# Shaping a minibinder against a GCN5-like N-acetyltransferase

The target is a GCN5-like N-acetyltransferase from Bacillaceae.

Target sequence: MSQLIFSNDIKKNDVLRSSFNHLATDTFGIDFEVWYQKGFWTDKYVPYVFIDRGKIVANVSISKIKLIIKGETKEAIQIGTVMSHPNYRNQGLSASFINKVIEEFDEKVDIMYLFVYSVSIRILSEVWF

Starting binder: RYDDDDEQVLAMLEYKDEDGKMTVLIIYRKDGEIYEIAVEAPVDEDGDPYLHIDDELYELLFN

Modelled complex:
């Protein structure tokens, strides 16, 4: 009955990557294919997707990035590229992804920043000294 | 169709520019339009890039 399949390993699958790019084009008018073909899409950018009948219908991506704020290195996760096919909205899919990311990275990074709404952001550097 | 009009960071993507310099492309939406900025991201001795956050970039990412 449920046909939604979860994945966070889609970039090397030409079909799923094409589906991701199609959703991104329809949602924001952006396309990640040239960036992929030039070899720049690494494990630092990770889409978390639901798949229905071979097509990506919802996405939340993370970008793993090191920041230097006031001379201190911070490990950060930027959560963004929040997309849903119109027929799959209002089903809690994006919230499900965001909760998965929070559970996976809570206390493992210094900062988690959400594209769509605020979640706890901790900047730890200045409190220590 | 009434999307939030606030600034929203969509993605932060690492790439090498035409001169081979490591760069972070920040893609964001403001008032329904898509914008891109490119910020040089120096690398450490292991090749791991860092994004230096000055006041302007801080406002973009966290405002």
């Amino acid at each position: 009955m449920s046909q939604l399949i979860f994945s966070n390993d889609i970039k090397k699958n030409d079909v799923l990557r094409s589906s991701f790019n199609h959703l991104a084009t329809d949602t924001f008018g952006i396309d990640f294919e040239v960036w992929y073909q030039k070899g720049f899409w690494t494990d630092k950018y990770v889409p978390y997707v639901f798949i229905d009948r071979g097509k990506i219908v919802a996405n939340v991506s993370i970008s793993k990035i090191k920041l230097i704020i006031k001379g201190e290195t911070k490990e950060a996760i930027q959560i963004g590229t929040v997309m849903s096919h119109p027929n799959y909205r209002n089903q809690g899919l994006s919230a499900s992804f965001i909760n998965k990311v929070i559970e996976e990275f809570d206390e493992k990074v210094d900062i988690m920043y959400l594209f769509v709404y605020s979640v706890s952001i901790r900047i730890l550097s200045e409190v220590w000294f | 169709r009434y999307d939030d009009d606030d600034e929203q960071v969509l993605a932060m993507l690492e790439y090498k520019d035409e001169d081979g310099k490591m760069t972070v492309l920040i893609i964001y939406r403001k008032d329904g339009e898509i914008y891109e900025i490119a910020v040089e991201a120096p690398v450490d001795e292991d090749g791991d890039p860092y994004l230096h956050i000055d006041d302007e970039l801080y406002e973009l990412l966290f405002n």

All structures and binding outcomes described here are computed, and none has been tested by experiment.

## The first strand and its surroundings

The first variant changes the binder's leucine 10 to glutamine. Leu10, in the first strand, rests against target Phe28 while its backbone hydrogen-bonds to Thr81. Computed binding goes down, so leucine stays. The pose shifts, yet glutamine keeps the same partners. The likely cost is chemical, since a polar amide gains less than a hydrocarbon from being buried against an aromatic ring.

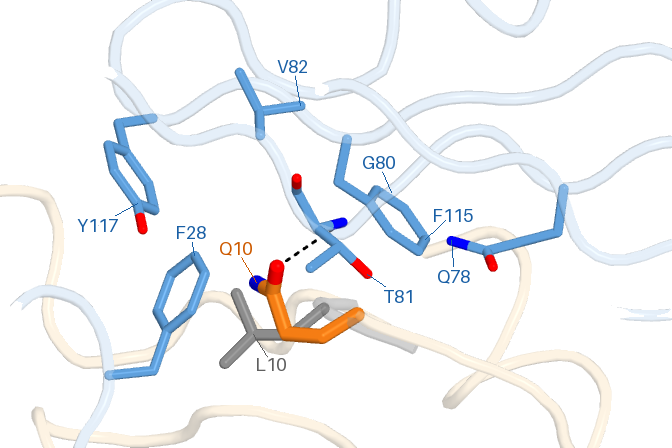
Leucine 10 to glutamine near target Phe28 and Thr81, with the old side chain gray, the new one orange and target residues blue. Only one of the repeated predictions is pictured each time, with dashes for its possible hydrogen bonds; the text counts only contacts that most of the models share.

The next variant pairs glutamine 8 to leucine with alanine 11 to histidine. Gln8 lies against target Phe115, and Ala11 just grazes target Tyr45, Gln78 and Thr81. Computed binding goes down sharply, and the binder cannot be placed reliably. Histidine may be too bulky for the space around Ala11, though either substitution could be responsible.

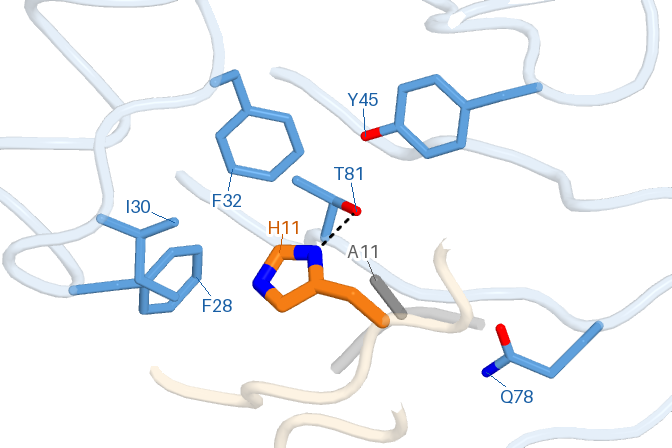
Alanine 11 to histidine, with target Phe32, Tyr45, Gln78 and Thr81.

Glutamine 8 to proline comes with phenylalanine 62 to methionine, altering the strand's contact with target Phe115 and the binder helix's contact with target Tyr113. The pair sends computed binding far down and leaves no trustworthy pose. Proline lacks an amide hydrogen and could distort the strand, but the loss of the helix's aromatic ring may also count.

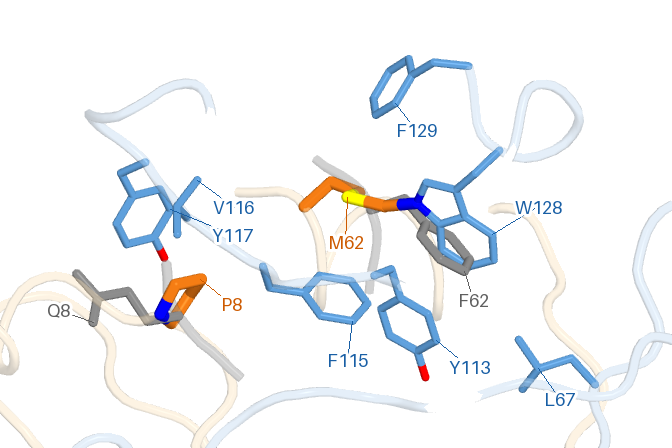
Glutamine 8 to proline and phenylalanine 62 to methionine, with target Leu67, Tyr113 and Phe115.

Farther along the strand, a variant changes glutamate 14 to isoleucine. Glu14 forms a salt bridge with target Lys44, and its backbone hydrogen-bonds to target Trp35. This single substitution takes computed binding down steeply. There is no dependable pose to inspect, but isoleucine cannot pair with a lysine's charge, which suggests that the salt bridge helps seat the strand.

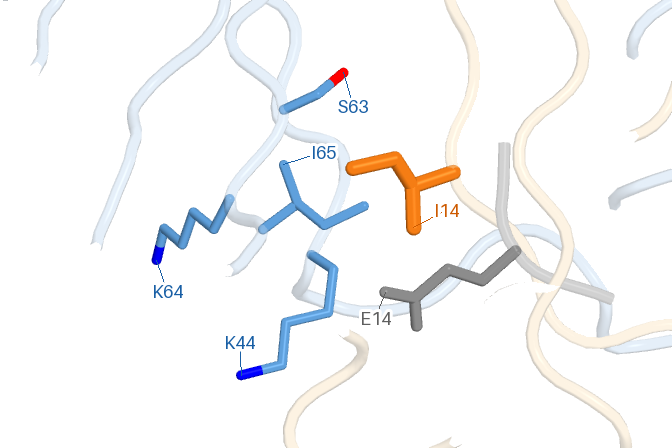
Glutamate 14 to isoleucine, with target Lys44, Ser63 and Lys64.

## The loop, the helix and the strand's aromatic neighbors

In the loop before the binder's helix, histidine 52 to glutamate is combined with isoleucine 53 to valine. His52 touches target Ile68, while Ile53 nestles against target Leu67, Ile68 and Ile69 and pairs its backbone with that of Ile68. Computed binding goes up, and both substitutions enter the best design so far.

The new residues keep those contacts, but the pose shifts and binder Met12 now meets target Ile65. The smaller valine might let the binder settle more comfortably, although its effect cannot be separated from the glutamate's.

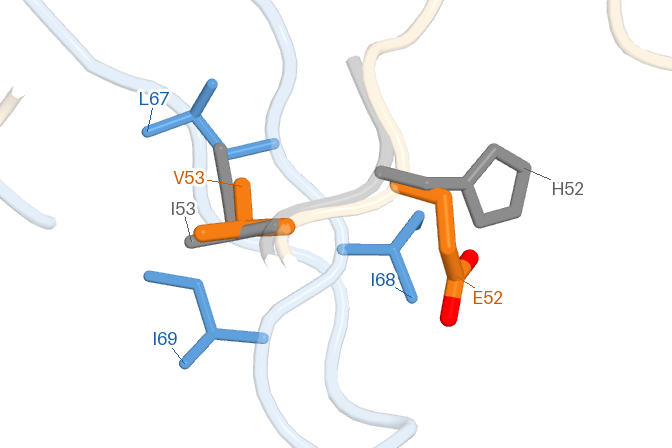
Histidine 52 to glutamate and isoleucine 53 to valine, beside target Leu67, Ile68 and Ile69.

On this background come leucine 10 to asparagine and leucine 60 to phenylalanine. Leu10 still contacts target Phe28 and Thr81, whereas Leu60, in the helix, has no consistent target partner. Here computed binding goes down. In a shifted pose, Asn10 keeps the backbone pairing with Thr81 but leaves Phe28 for target Phe115, and Phe60 finds no lasting contact. This fits a preference for leucine at position 10, without excluding a cost at 60.

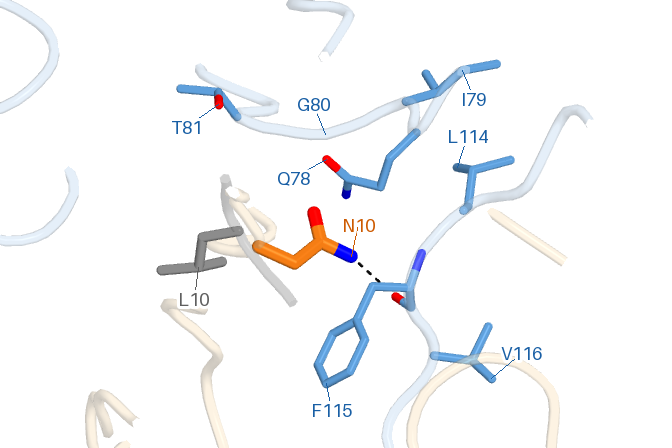
Leucine 10 to asparagine, with target Gln78, Thr81 and Phe115.

Phenylalanine 62 to tyrosine adds a hydroxyl to a binder ring that now sits among target Leu67, Ile69 and Tyr113. With that addition, computed binding goes down. The binder shifts, Tyr62 lies against target Phe115 instead, and binder Tyr58 loses target Ile69. The hydroxyl is probably hard to accommodate in this largely nonpolar patch.

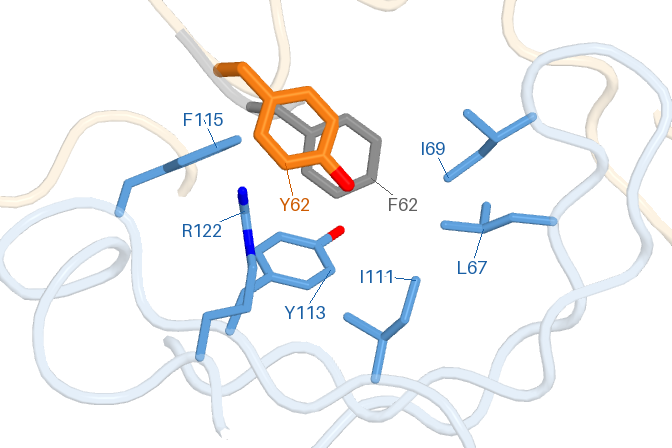
Phenylalanine 62 to tyrosine, with target Leu67, Ile69, Tyr113 and Phe115.

Another variant combines leucine 13 to glutamate with leucine 51 to phenylalanine. Leu13, on the first strand, sits among target Phe32, Trp35 and Tyr45. Leu51, in the loop, touches target Ile65 and Leu67 and makes backbone hydrogen bonds with Lys66 and Ile68. Computed binding goes far down, and no credible pose emerges. Burying a charge among aromatic rings could explain this, as could crowding the loop with a larger side chain.

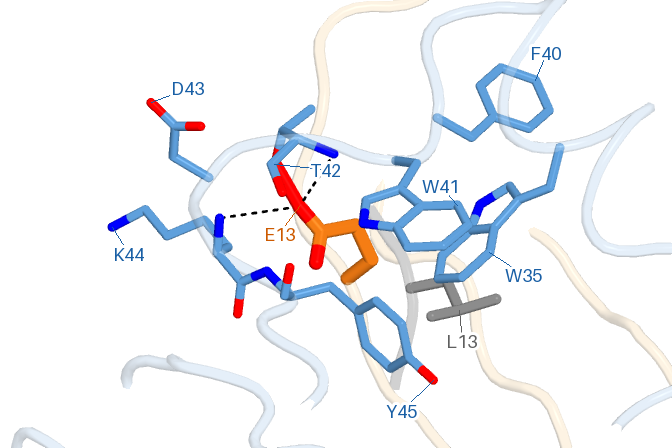
Leucine 13 to glutamate, with target Trp35, Phe40 and Tyr45.

Leucine 10 to alanine is tried with tyrosine 15 to arginine. The original side chains lean on target Phe28 and Phe40, respectively. Relative to the best design so far, computed binding goes down. Ala10 keeps its backbone bonds to target Thr81 but no longer reaches Phe28. Arg15 lies along target Gly39 and Phe40 and hydrogen-bonds to the backbone of Lys38.

The pose also shifts, breaking the hydrogen bonds from binder Val9 to target Gln78 and from binder Glu14 to target Trp35. Arginine's share is unknown, but the three variants at position 10 all fit the idea that Phe28 favors a sizable nonpolar partner.

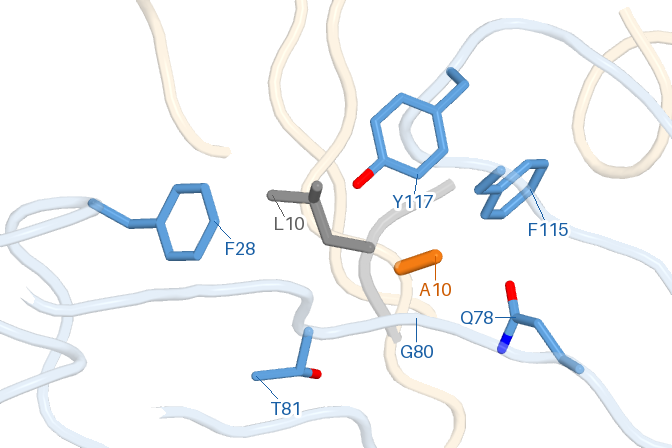
Leucine 10 to alanine, with target Phe28, Gln78 and Thr81.

Back in the helix, leucine 61 to methionine replaces a side chain that only brushes target Leu67, Tyr113 and Phe115. Computed binding is essentially unchanged, and leucine is retained. Met61 makes fuller contact with Leu67, and binder Arg29 reaches target Phe28, but binder Met12 and Phe62 lose target Ile65 and Ile69, respectively. The gains and losses appear to cancel.

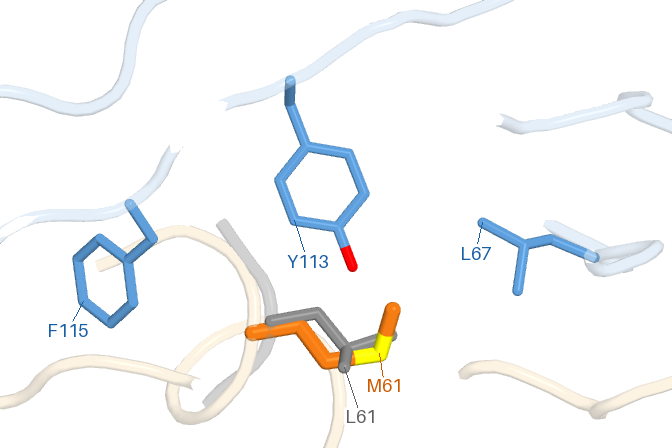
Leucine 61 to methionine, with target Leu67, Tyr113 and Phe115.

Arginine 29 to lysine accompanies phenylalanine 62 to glutamine. Arg29, on the second strand, touches and hydrogen-bonds to target Tyr117, while Phe62 occupies the patch of target Leu67, Ile69 and Tyr113. Computed binding goes down for this pair. In the altered pose, Lys29 has no regular partner, and Gln62 gives up the patch for a backbone hydrogen bond to target Ser120. As with tyrosine, added polarity at 62 seems unwelcome, though losing the arginine may contribute.

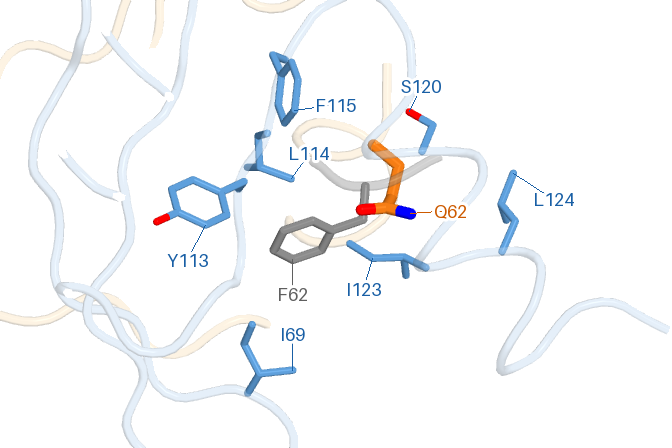
Phenylalanine 62 to glutamine, with target Ile69, Tyr113 and Ser120.

## The loops and the rim of the interface

The binder's aspartate 44 is next changed to leucine. This loop residue forms a salt bridge with target Lys66. Computed binding goes up, making this the best design so far.

Leu44 itself only skims target Ile68, but the pose changes. Binder Ala11 gains target Phe32 and Tyr45, and binder Leu13 trades Phe32 for Phe40. Meanwhile binder Glu14 loses its backbone bond to target Trp35, and binder Lys16 leaves Phe40. The benefit may come from this reseating of the first strand, since the leucine's own contact explains little. An exposed salt bridge can be worth little when water competes for both charges.

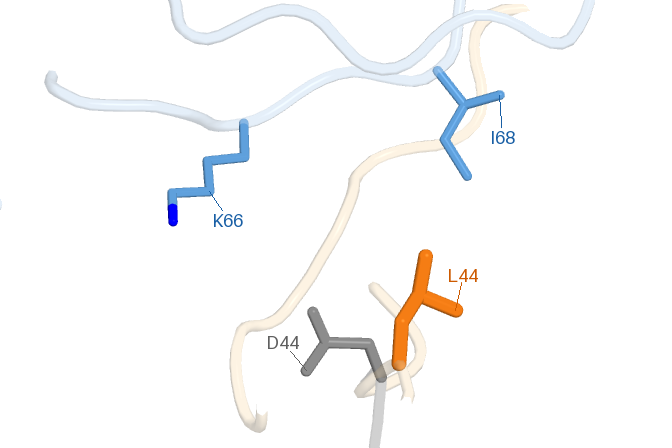
Aspartate 44 to leucine, with target Lys66 and Ile68.

With Leu44 carried forward, a variant adds aspartate 3 to lysine and isoleucine 34 to leucine. Asp3, near the binder's amino terminus, has no persistent target contact, and Ile34, on the third strand, touches target Ile30. Together they bring computed binding down. Lys3 stays unengaged and Leu34 still meets Ile30, but the first strand reverts to its earlier contacts, with Ala11 losing target Phe32 and Tyr45 and Leu13 losing target Phe40. That supports the value of the reseated strand, though the local contacts do not explain why it moves.

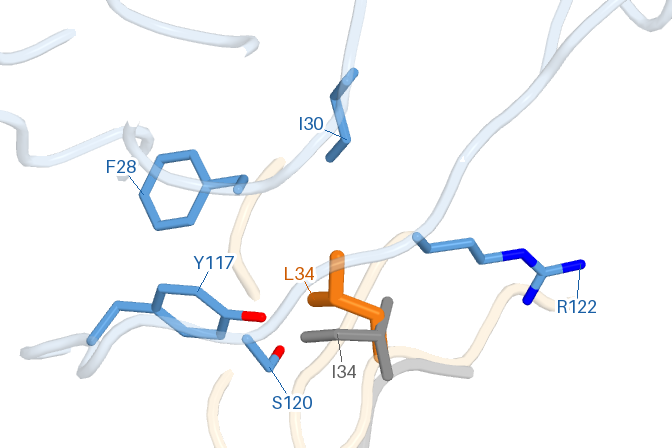
Isoleucine 34 to leucine near target Phe28 and Ile30, with the old binder laid onto the new pose.

Aspartate 6 to asparagine and proline 49 to alanine both fall in binder loops. Asp6 has no stable partner on the target, and Pro49 makes only glancing contact with target Lys66. Computed binding holds about level, and neither substitution is kept. Asn6 remains unengaged and Ala49 just grazes Lys66, so these side chains probably contribute little to the interface.

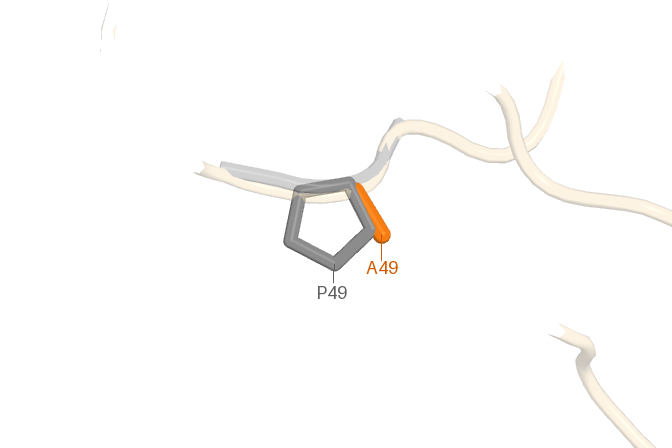
Proline 49 to alanine, with no target residue close enough to be drawn.

Lysine 16 to tyrosine is paired with tyrosine 50 to leucine. Lys16, on the first strand, now lacks a consistent target contact, whereas Tyr50, in the loop, spreads across target Lys66, Ile68 and Thr73. Computed binding goes down by a wide margin. Tyr16 gains no partner, Leu50 keeps Lys66 and Ile68 but misses Thr73, and binder Glu14 loses a backbone hydrogen bond to target Thr42. This variant alone cannot apportion the loss.

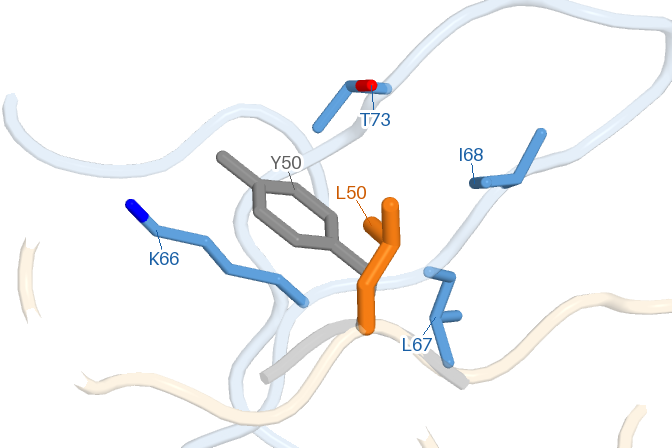
Tyrosine 50 to leucine, with target Lys66, Ile68 and Thr73.

Tyrosine 50 to leucine is then made by itself, replacing the same ring over target Lys66, Ile68 and Thr73 while binder Lys16 stays. Again computed binding goes far down, so this substitution is sufficient for a large loss. Leu50 once more touches Lys66 and Ile68 without reaching Thr73. The long, flat tyrosine probably covers this surface in a way that a shorter, branched side chain cannot.

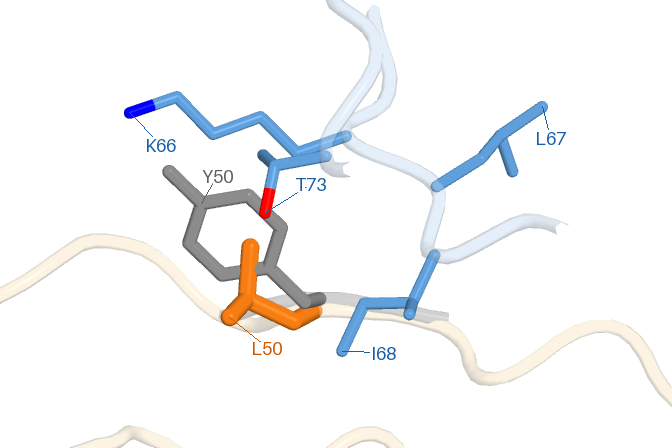
Tyrosine 50 to leucine, beside target Lys66, Leu67, Ile68 and Thr73.

## The whole interface

The best design overall carries histidine 52 to glutamate, isoleucine 53 to valine and aspartate 44 to leucine. Its computed binding is far above that of the start, and its interface is predicted with confidence.

Final binder: RYDDDDEQVLAMLEYKDEDGKMTVLIIYRKDGEIYEIAVEAPVLEDGDPYLEVDDELYELLFN

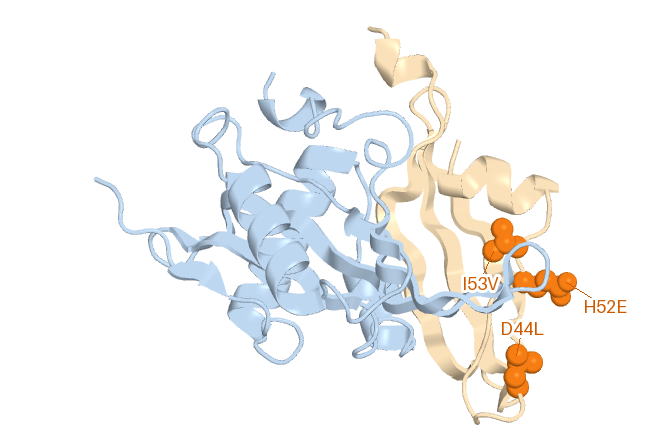
The final complex, with the target pale blue, the binder pale orange and the side chains that differ from the start as orange spheres.

The predictions favor a first strand that hydrogen-bonds through its backbone to target Gln78, Thr81, Ser63 and Thr42 while presenting nonpolar surfaces to the target's aromatic rings. That means leucine at binder position 10 against Phe28, a small alanine at 11 against Phe32 and Tyr45, leucine at 13 among Trp35, Phe40 and Tyr45, and tyrosine at 15 on Phe40. The evidence at 11, 13 and 15 comes only from paired substitutions. Glutamate is strongly preferred over isoleucine at 14, opposite target Lys44, whereas the salt bridge from binder position 44 is dispensable.

Along target Ile65 to Ile69, the models favor backbone pairing through the aliphatic binder residues Leu51 and Val53, a tyrosine at 50 that also reaches target Thr73, and a phenylalanine at 62 against target Leu67, Ile69 and Tyr113. They argue against polar or very small side chains at binder position 10, added polarity at 62 and trading the ring at 50 for leucine. Less certainly, they also disfavor proline at 8, extra bulk at 11 or 51, and a charge at 13.